# Substitutions in an antibody Fv against a DNA-binding protein

The target, a DNA-binding protein or one domain of it: MNKNDANMKKWMEENIIRGMDAHKITGQSRTAFVSSCNRGIIKPFVTLNLNSESTKPTHLYLKRDLLAYKDHLEQKKKK

The starting Fv, numbered sequentially along each chain: VH: EVQLVQSGAEVKKPGESLKISCKGSGYDFTLYSIGWVRQMPGKGLEWMGIIDPFYNLIRYSPSFQGQVTISADKSISTAYLQWSSLKASDTAMYYCARTTRFNQAMAFWGQGTLVTVSS VL: DIQMTQSPSSLSASVGDRVTITCRASQSIRRDLNWYQQKPGKAPKLLIYAADNLESGVPSRFSGSGSGTDFTLTISSLQPEDFATYYCQQAYNYPLTFGQGTKVEVK

Folding the sequences together gives this model.
Amino acid sequence: MNKNDANMKKWMEENIIRGMDAHKITGQSRTAFVSSCNRGIIKPFVTLNLNSESTKPTHLYLKRDLLAYKDHLEQKKKK
Amino acid sequence: EVQLVQSGAEVKKPGESLKISCKGSGYDFTLYSIGWVRQMPGKGLEWMGIIDPFYNLIRYSPSFQGQVTISADKSISTAYLQWSSLKASDTAMYYCARTTRFNQAMAFWGQGTLVTVSS
Amino acid sequence: DIQMTQSPSSLSASVGDRVTITCRASQSIRRDLNWYQQKPGKAPKLLIYAADNLESGVPSRFSGSGSGTDFTLTISSLQPEDFATYYCQQAYNYPLTFGQGTKVEVK
């Protein structure tokens, strides 16, 4: 395995969150997280699609973005 | 409570250097970016650039690339805007604002730093 | 760079009036538009983010709409504290850009 590929794999394993798990990081219900995405508040870091009309795109999130949003939600509750 | 406190007003002469500061408190400084916004007297808002203090990743508006330096010291939760040689046209109010990386909404602003550069 | 054009540049209105300010992007920015209010001598204040999401603590008389290239800020019944300058700002691509501003003045 190329050393750069191994470093990238490790980074992705530590920092990339699949869409179905993203709400667990933000501390929201799944429905609330989906609403945040639909309203344009949270955006995926990467969207994967092979231009197949029969396949839904796969959304991947950056953990730091989800943690920042969690922090934002917690700050709103304190006011 | 989230606060951004900027350094005080400055009166300078053309050719002098200047570094102004923006200290964040009440939040994890490394989870958010700090943007800089210029407002010339009687004019609108101009986005100058942004820093992500976690990665030390900086982006400038093309209008300000090479004209200013944006930096941060995350150990003291402070962002900086710096000129090596001020011009009279740099006379303006300068704001810092906390932004998220994903929607760039500036919900928290510093009080502003008025920089006056006498001709 | 994405140019943001506000209309009108200024307007005069009375307390109780319905005020509408528009913002047009030079290309589609989807829903990535924020609105700010600024009073003289004060920092800007976020009103609306992501086209139509009301920021916490902002009165419900403010609303936003639009997507793509055309966006609107509406004040349903103008109050004395609403005389200010309003800016739109796109958040779609770097460099981030503001509209030129709309000054709302007392009639």

All structures and effects on binding were computed rather than measured, and may be mistaken.

## Heavy F54V/F102L and light R31K

The first candidate, heavy F54V/F102L with light R31K, was predicted to weaken binding. Heavy Phe54 had rested against target Arg64, and heavy Phe102 against target Ile42 and Tyr69, while light Arg31 only grazed the target. No reliable pose emerged, so the loss of aromatic surface was only a possible cause.

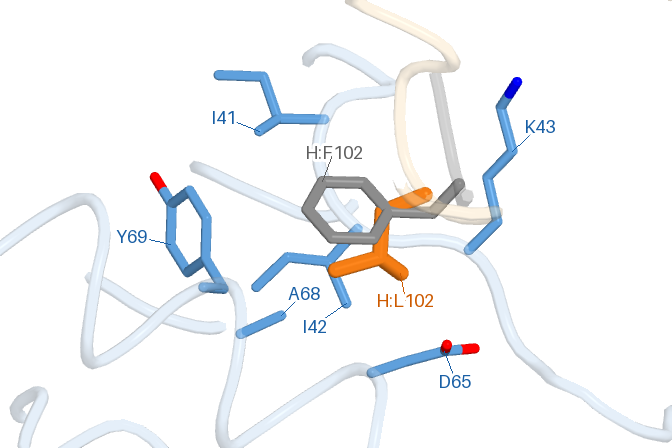
Heavy F102L, with the old side chain in gray, the new in orange, and target residues including Ile42 and Tyr69 in blue. Here and below, any dashes link polar atoms that lie close in one sampled model; a bond that most other predictions lack is treated as absent in the text.

## Heavy R101K

The modelled interface deteriorated with heavy R101K. In CDR-H3, the arginine had formed a salt bridge with target Asp65 while lying near the like charge of target Arg64. Lysine may have kept the repulsion and paired less well, though its placement was uncertain.

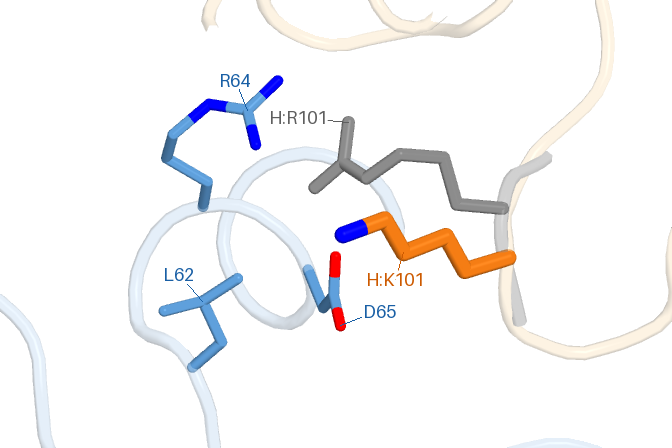
Heavy R101K beside target Leu62, Arg64 and Asp65.

## Heavy Q104Y

Heavy Q104Y left predicted binding about the same. Neither side chain at this CDR-H3 position touched the target steadily, and a new backbone hydrogen bond from heavy Phe102 to target Lys43 brought no evident benefit. The starting design was retained.

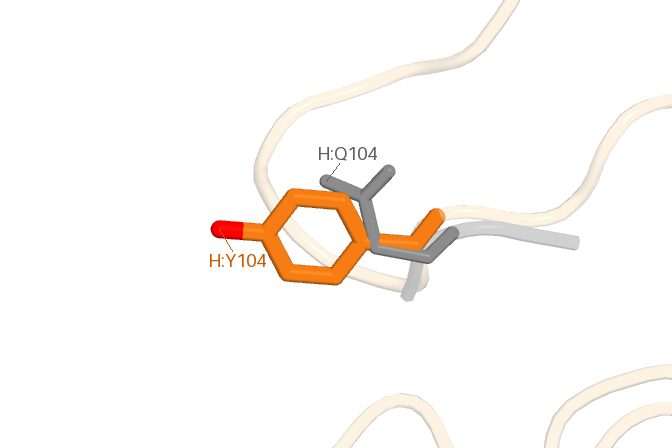
Heavy Q104Y, with no target residue close enough to draw.

## Heavy L31Y and light D32W

Pairing heavy L31Y with light D32W was expected to hurt. Heavy Leu31 had lain against target Asp71, and light Asp32 had formed a salt bridge with target Lys43. The candidate could not be placed confidently, and either the added bulk or the lost charge might have been responsible.

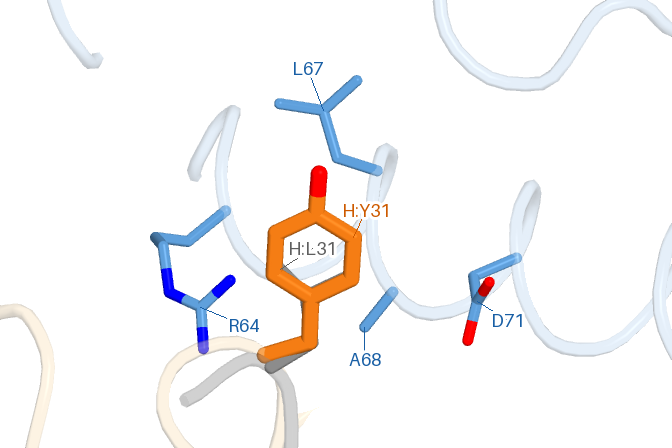
Heavy L31Y near target Leu67, Ala68 and Asp71.

## Heavy A107D and light Y49F

With heavy A107D and light Y49F, the modelled interface improved, and this candidate became the best design so far. Heavy Asp107 brushed target His72, where alanine had made no steady contact. Light Phe49, in the framework, kept tyrosine's contact with target Ile41, suggesting that the ring sufficed for this nonpolar partner. Light Ser56 also came to rest against target Lys76. Neither substitution was tested alone.

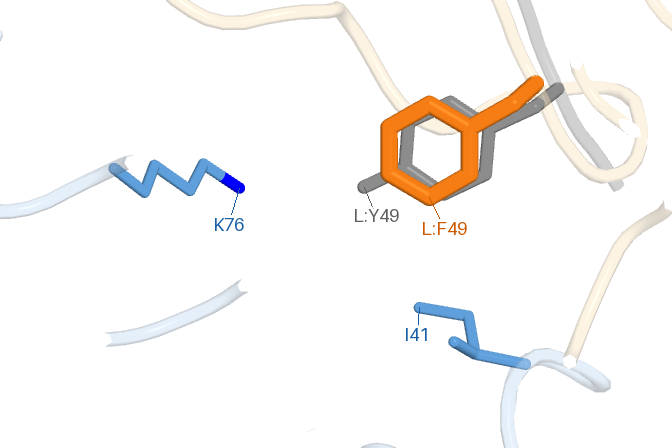
Light Y49F with target Ile41 and Lys76.

## Heavy D52N/F54I

Heavy D52N/F54I was predicted to weaken binding greatly. Both CDR-H2 residues had engaged target Arg64, the aspartate through a salt bridge and the phenylalanine through packing. An acid and a ring complement arginine's flat, charged end, and removing both plausibly explained the lack of a dependable pose.

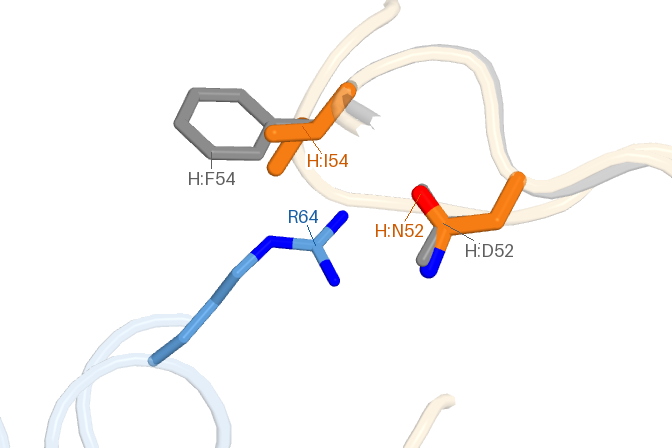
Heavy D52N/F54I laid onto the earlier design's pose beside target Arg64.

## Heavy Y27V/T30V and light R31K

The modelled interface deteriorated under heavy Y27V/T30V with light R31K. Heavy Val27 lost a faint contact with target Gln75, whereas heavy Val30 preserved the backbone hydrogen bond to target Arg64. Light Lys31 lacked arginine's hydrogen bond to the backbone of target Arg39. New packing between heavy Arg101 and target Asp65 apparently did not compensate.

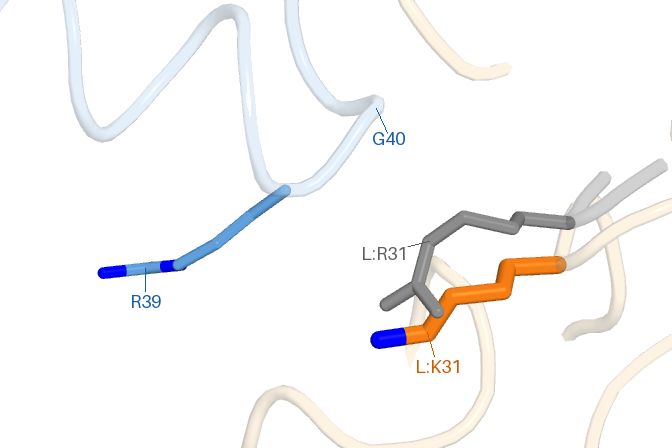
Light R31K near target Arg39 and Gly40.

## Heavy L31H

On its own, heavy L31H was expected to hurt badly. The CDR-H1 leucine had sat against the target helix at Asp71. A rigid, more polar histidine may have fitted that surface poorly, but there was no trustworthy pose to confirm this.

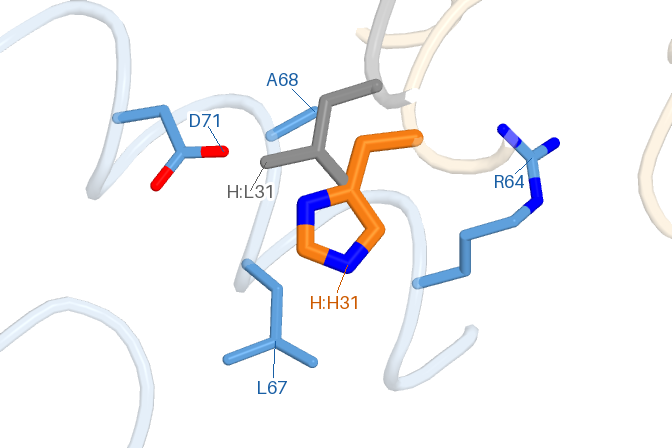
Heavy L31H among target Arg64, Leu67, Ala68 and Asp71.

## Heavy N103P and light R31Y

Combining heavy N103P with light R31Y was predicted to weaken binding sharply. Heavy Asn103 had only skimmed target Ile41, while light Arg31 had bonded to the backbone of target Arg39. The complex became uncertain. Proline could have distorted CDR-H3, or tyrosine could have forfeited the hydrogen bond.

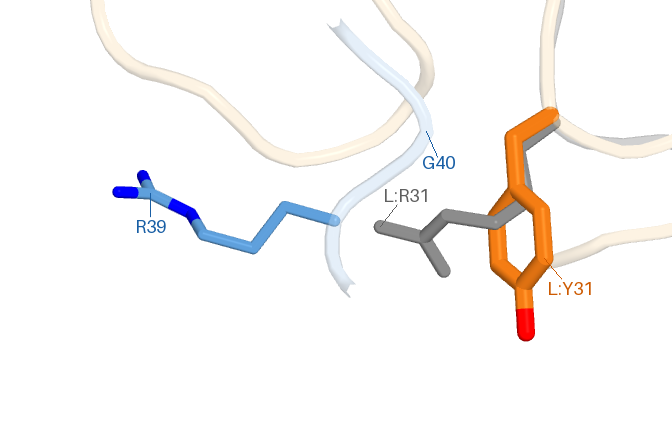
Light R31Y laid onto the earlier design's pose, with target Arg39 and Gly40.

## Heavy D52W

Heavy D52W made the modelled interface deteriorate severely. A bulky, neutral ring replaced the acid paired with target Arg64, and no convincing pose remained. This lone substitution supported the inference that the position needed a small, negatively charged side chain.

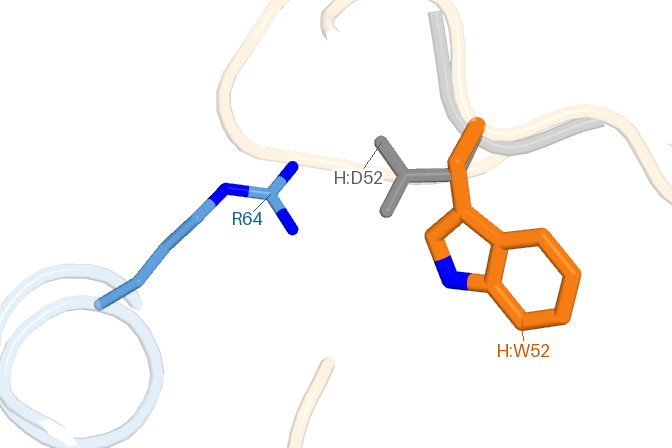
Heavy D52W laid onto the earlier design's pose next to target Arg64.

## Light R31S

Light R31S was expected to hurt. Arginine had reached from CDR-L1 to the backbone of target Arg39, but serine made no lasting contact. Since lysine had also lost this hydrogen bond, arginine's reach and guanidinium group probably mattered more than charge alone.

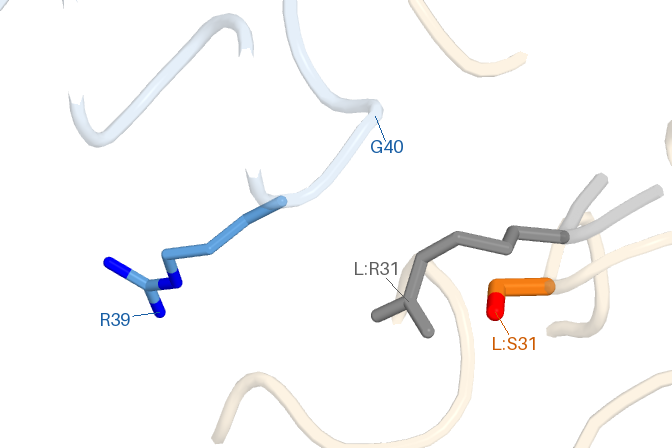
Light R31S beside target Arg39 and Gly40.

## Heavy L31D/Y32K and light N53S

Much weaker binding was predicted for heavy L31D/Y32K with light N53S. Heavy Leu31 and Tyr32 had both pressed against target Asp71, the tyrosine also hydrogen-bonding to it and to the backbone of target His72. Light Asn53 had bonded to target Arg39 and touched Ile41. Without a settled pose, the loss of these contacts could not be separated from possible repulsion between heavy Asp31 and target Asp71.

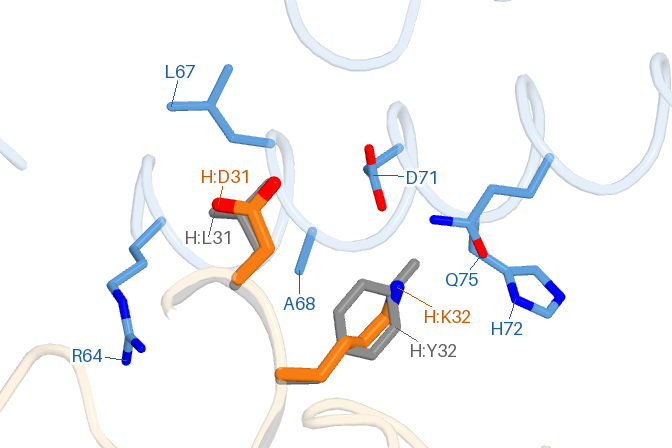
Heavy L31D/Y32K laid onto the earlier design's pose near target Ala68, Asp71 and His72.

## Light A50I

The modelled interface was about as good with light A50I as without it. Isoleucine turned a glancing CDR-L2 contact into packing against target Gly40 and Ile41, and heavy Phe102 gained a backbone hydrogen bond to target Lys43. The contacts did not explain the lack of benefit, and the substitution was not kept.

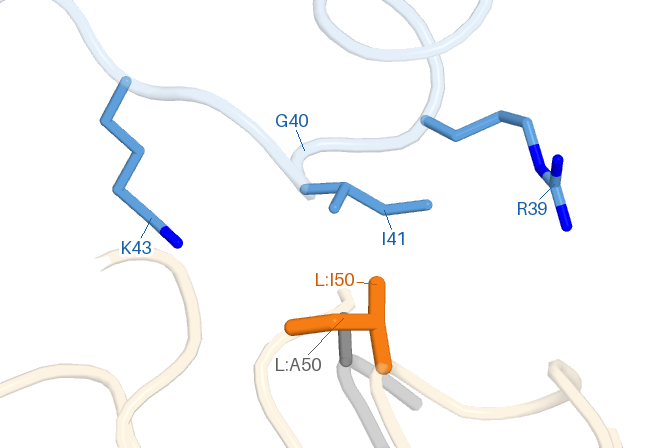
Light A50I with target Arg39, Gly40, Ile41 and Lys43.

## Heavy R101T

Heavy R101T was predicted to strengthen binding greatly and was carried forward. Threonine exchanged the salt bridge to target Asp65 for a hydrogen bond and still lay against target Arg64, now without a like charge. Relief of that repulsion was the likely reason, consistent with lysine's poor showing. Heavy Tyr55 also gained packing against target Trp11 and Leu62, and heavy Leu31 against target Arg64, although heavy Phe102 lost contact with target Ile41.

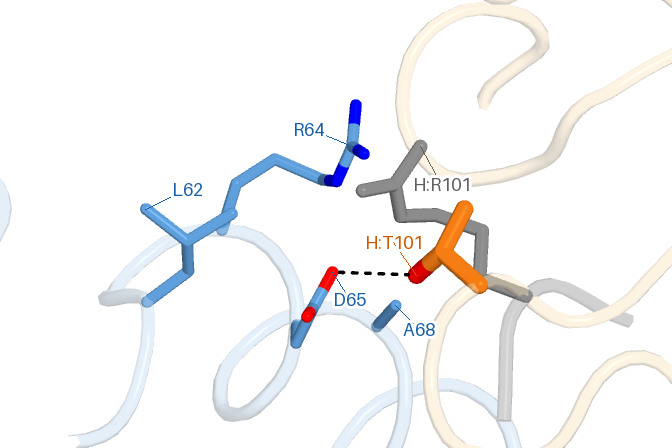
Heavy R101T among target Leu62, Arg64, Asp65 and Ala68.

## Heavy F54W/T99I/F108L

Heavy F54W/T99I/F108L was expected to help, giving a new best design so far. Heavy Trp54 kept an aromatic ring against target Arg64, while heavy positions 99 and 108 made no steady target contact before or after. Heavy Val2 now met target Gln75 and heavy Asn103 met target Lys43, but heavy Thr101 lost its hydrogen bond to target Asp65. The broader ring or a resettled CDR-H3 could have accounted for the gain.

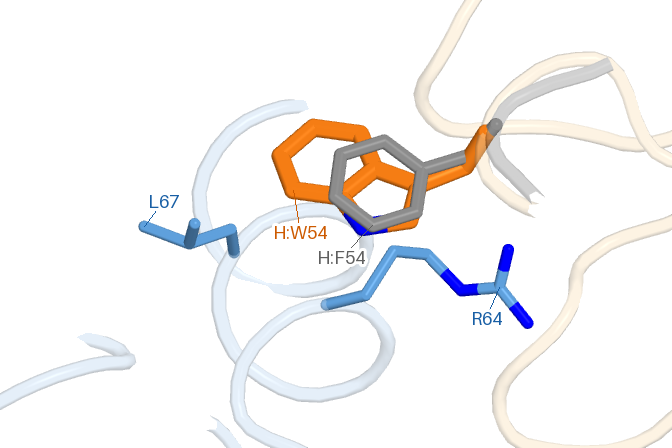
Heavy F54W beside target Arg64 and Leu67.

## Heavy Y55W/F102L and light A50S

The modelled interface deteriorated steeply with heavy Y55W/F102L and light A50S. Heavy Trp55 only grazed target Trp11, Leu62 and Arg64, where tyrosine had packed. Heavy Leu102 kept target Ile42 and touched Lys43 and Asp65, but lost Ala68, Tyr69, His72 and the backbone bond to Lys43. Light Ser50 sat more loosely against target Gly40, and heavy Tyr32 and Asn103 also lost contacts. No single substitution could be blamed.

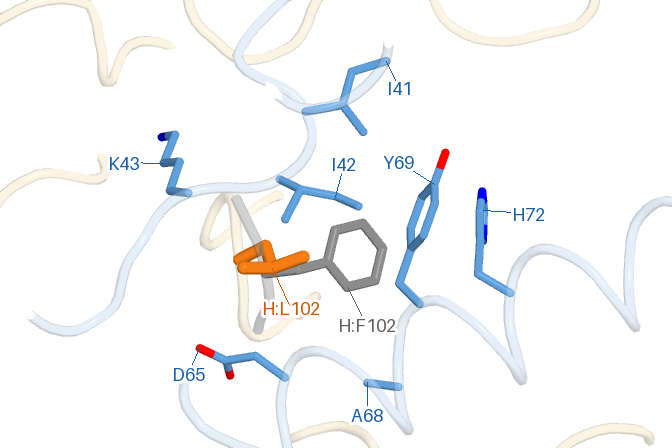
Heavy F102L with target Ile42, Lys43, Ala68, Tyr69 and His72.

## Heavy F102D and light R31H

Heavy F102D with light R31H was expected to hurt severely. Heavy Phe102 had covered target Ile42, Ala68, Tyr69 and His72, and light Arg31 had engaged target Arg39 and Gly40. No credible pose was found. Aspartate probably suited the largely nonpolar patch poorly, and histidine may have lacked arginine's reach.

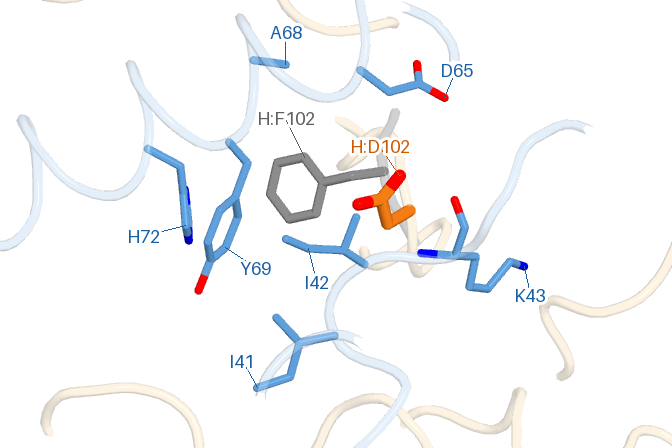
Heavy F102D laid onto the earlier design's pose among target Ile42, Ala68, Tyr69 and His72.

## What the target wanted from a binder

The best design overall carried heavy F54W/T99I/R101T/A107D/F108L and light Y49F. Its interface was modelled with confidence, and it was predicted to bind far better than the start.

Its sequence: VH: EVQLVQSGAEVKKPGESLKISCKGSGYDFTLYSIGWVRQMPGKGLEWMGIIDPWYNLIRYSPSFQGQVTISADKSISTAYLQWSSLKASDTAMYYCARITTFNQAMDLWGQGTLVTVSS VL: DIQMTQSPSSLSASVGDRVTITCRASQSIRRDLNWYQQKPGKAPKLLIFAADNLESGVPSRFSGSGSGTDFTLTISSLQPEDFATYYCQQAYNYPLTFGQGTKVEVK

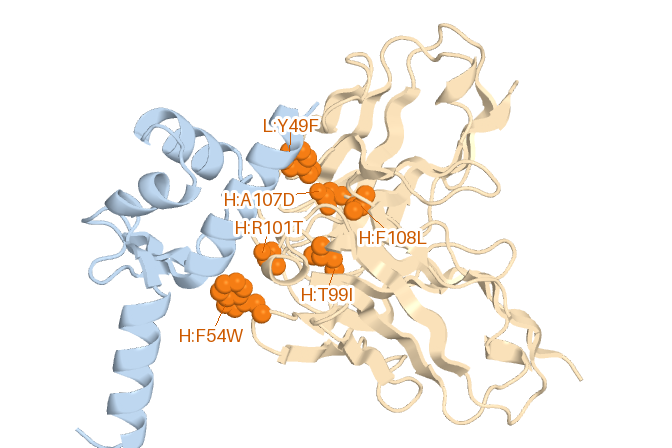
The whole final complex, with the target in pale blue, the binder in pale orange, and side chains that differ from the start as orange spheres.

Around target Arg64, the predictions favored an acid at heavy 52, aromatic rings at heavy 54 and 55, and a small, neutral threonine at heavy 101, the only gain traced to a single substitution. Along the target helix from Ala68 to His72, they favored leucine at heavy 31, a hydrogen-bonding tyrosine at heavy 32 and phenylalanine at heavy 102. In the favored light chain, Arg31 and Asn53 hydrogen-bonded to target Arg39, Phe49 covered target Ile41, and Asp32 and Asp52 paired with target Lys43 and Arg39, respectively. Several of these preferences rested only on modelled contacts or combined substitutions.

The predictions disfavored positive charge at heavy 101, loss of the acid at heavy 52, and every replacement tried for heavy Leu31 or light Arg31. Candidates without a ring at heavy 54 or 102 also fared poorly, though always alongside other substitutions.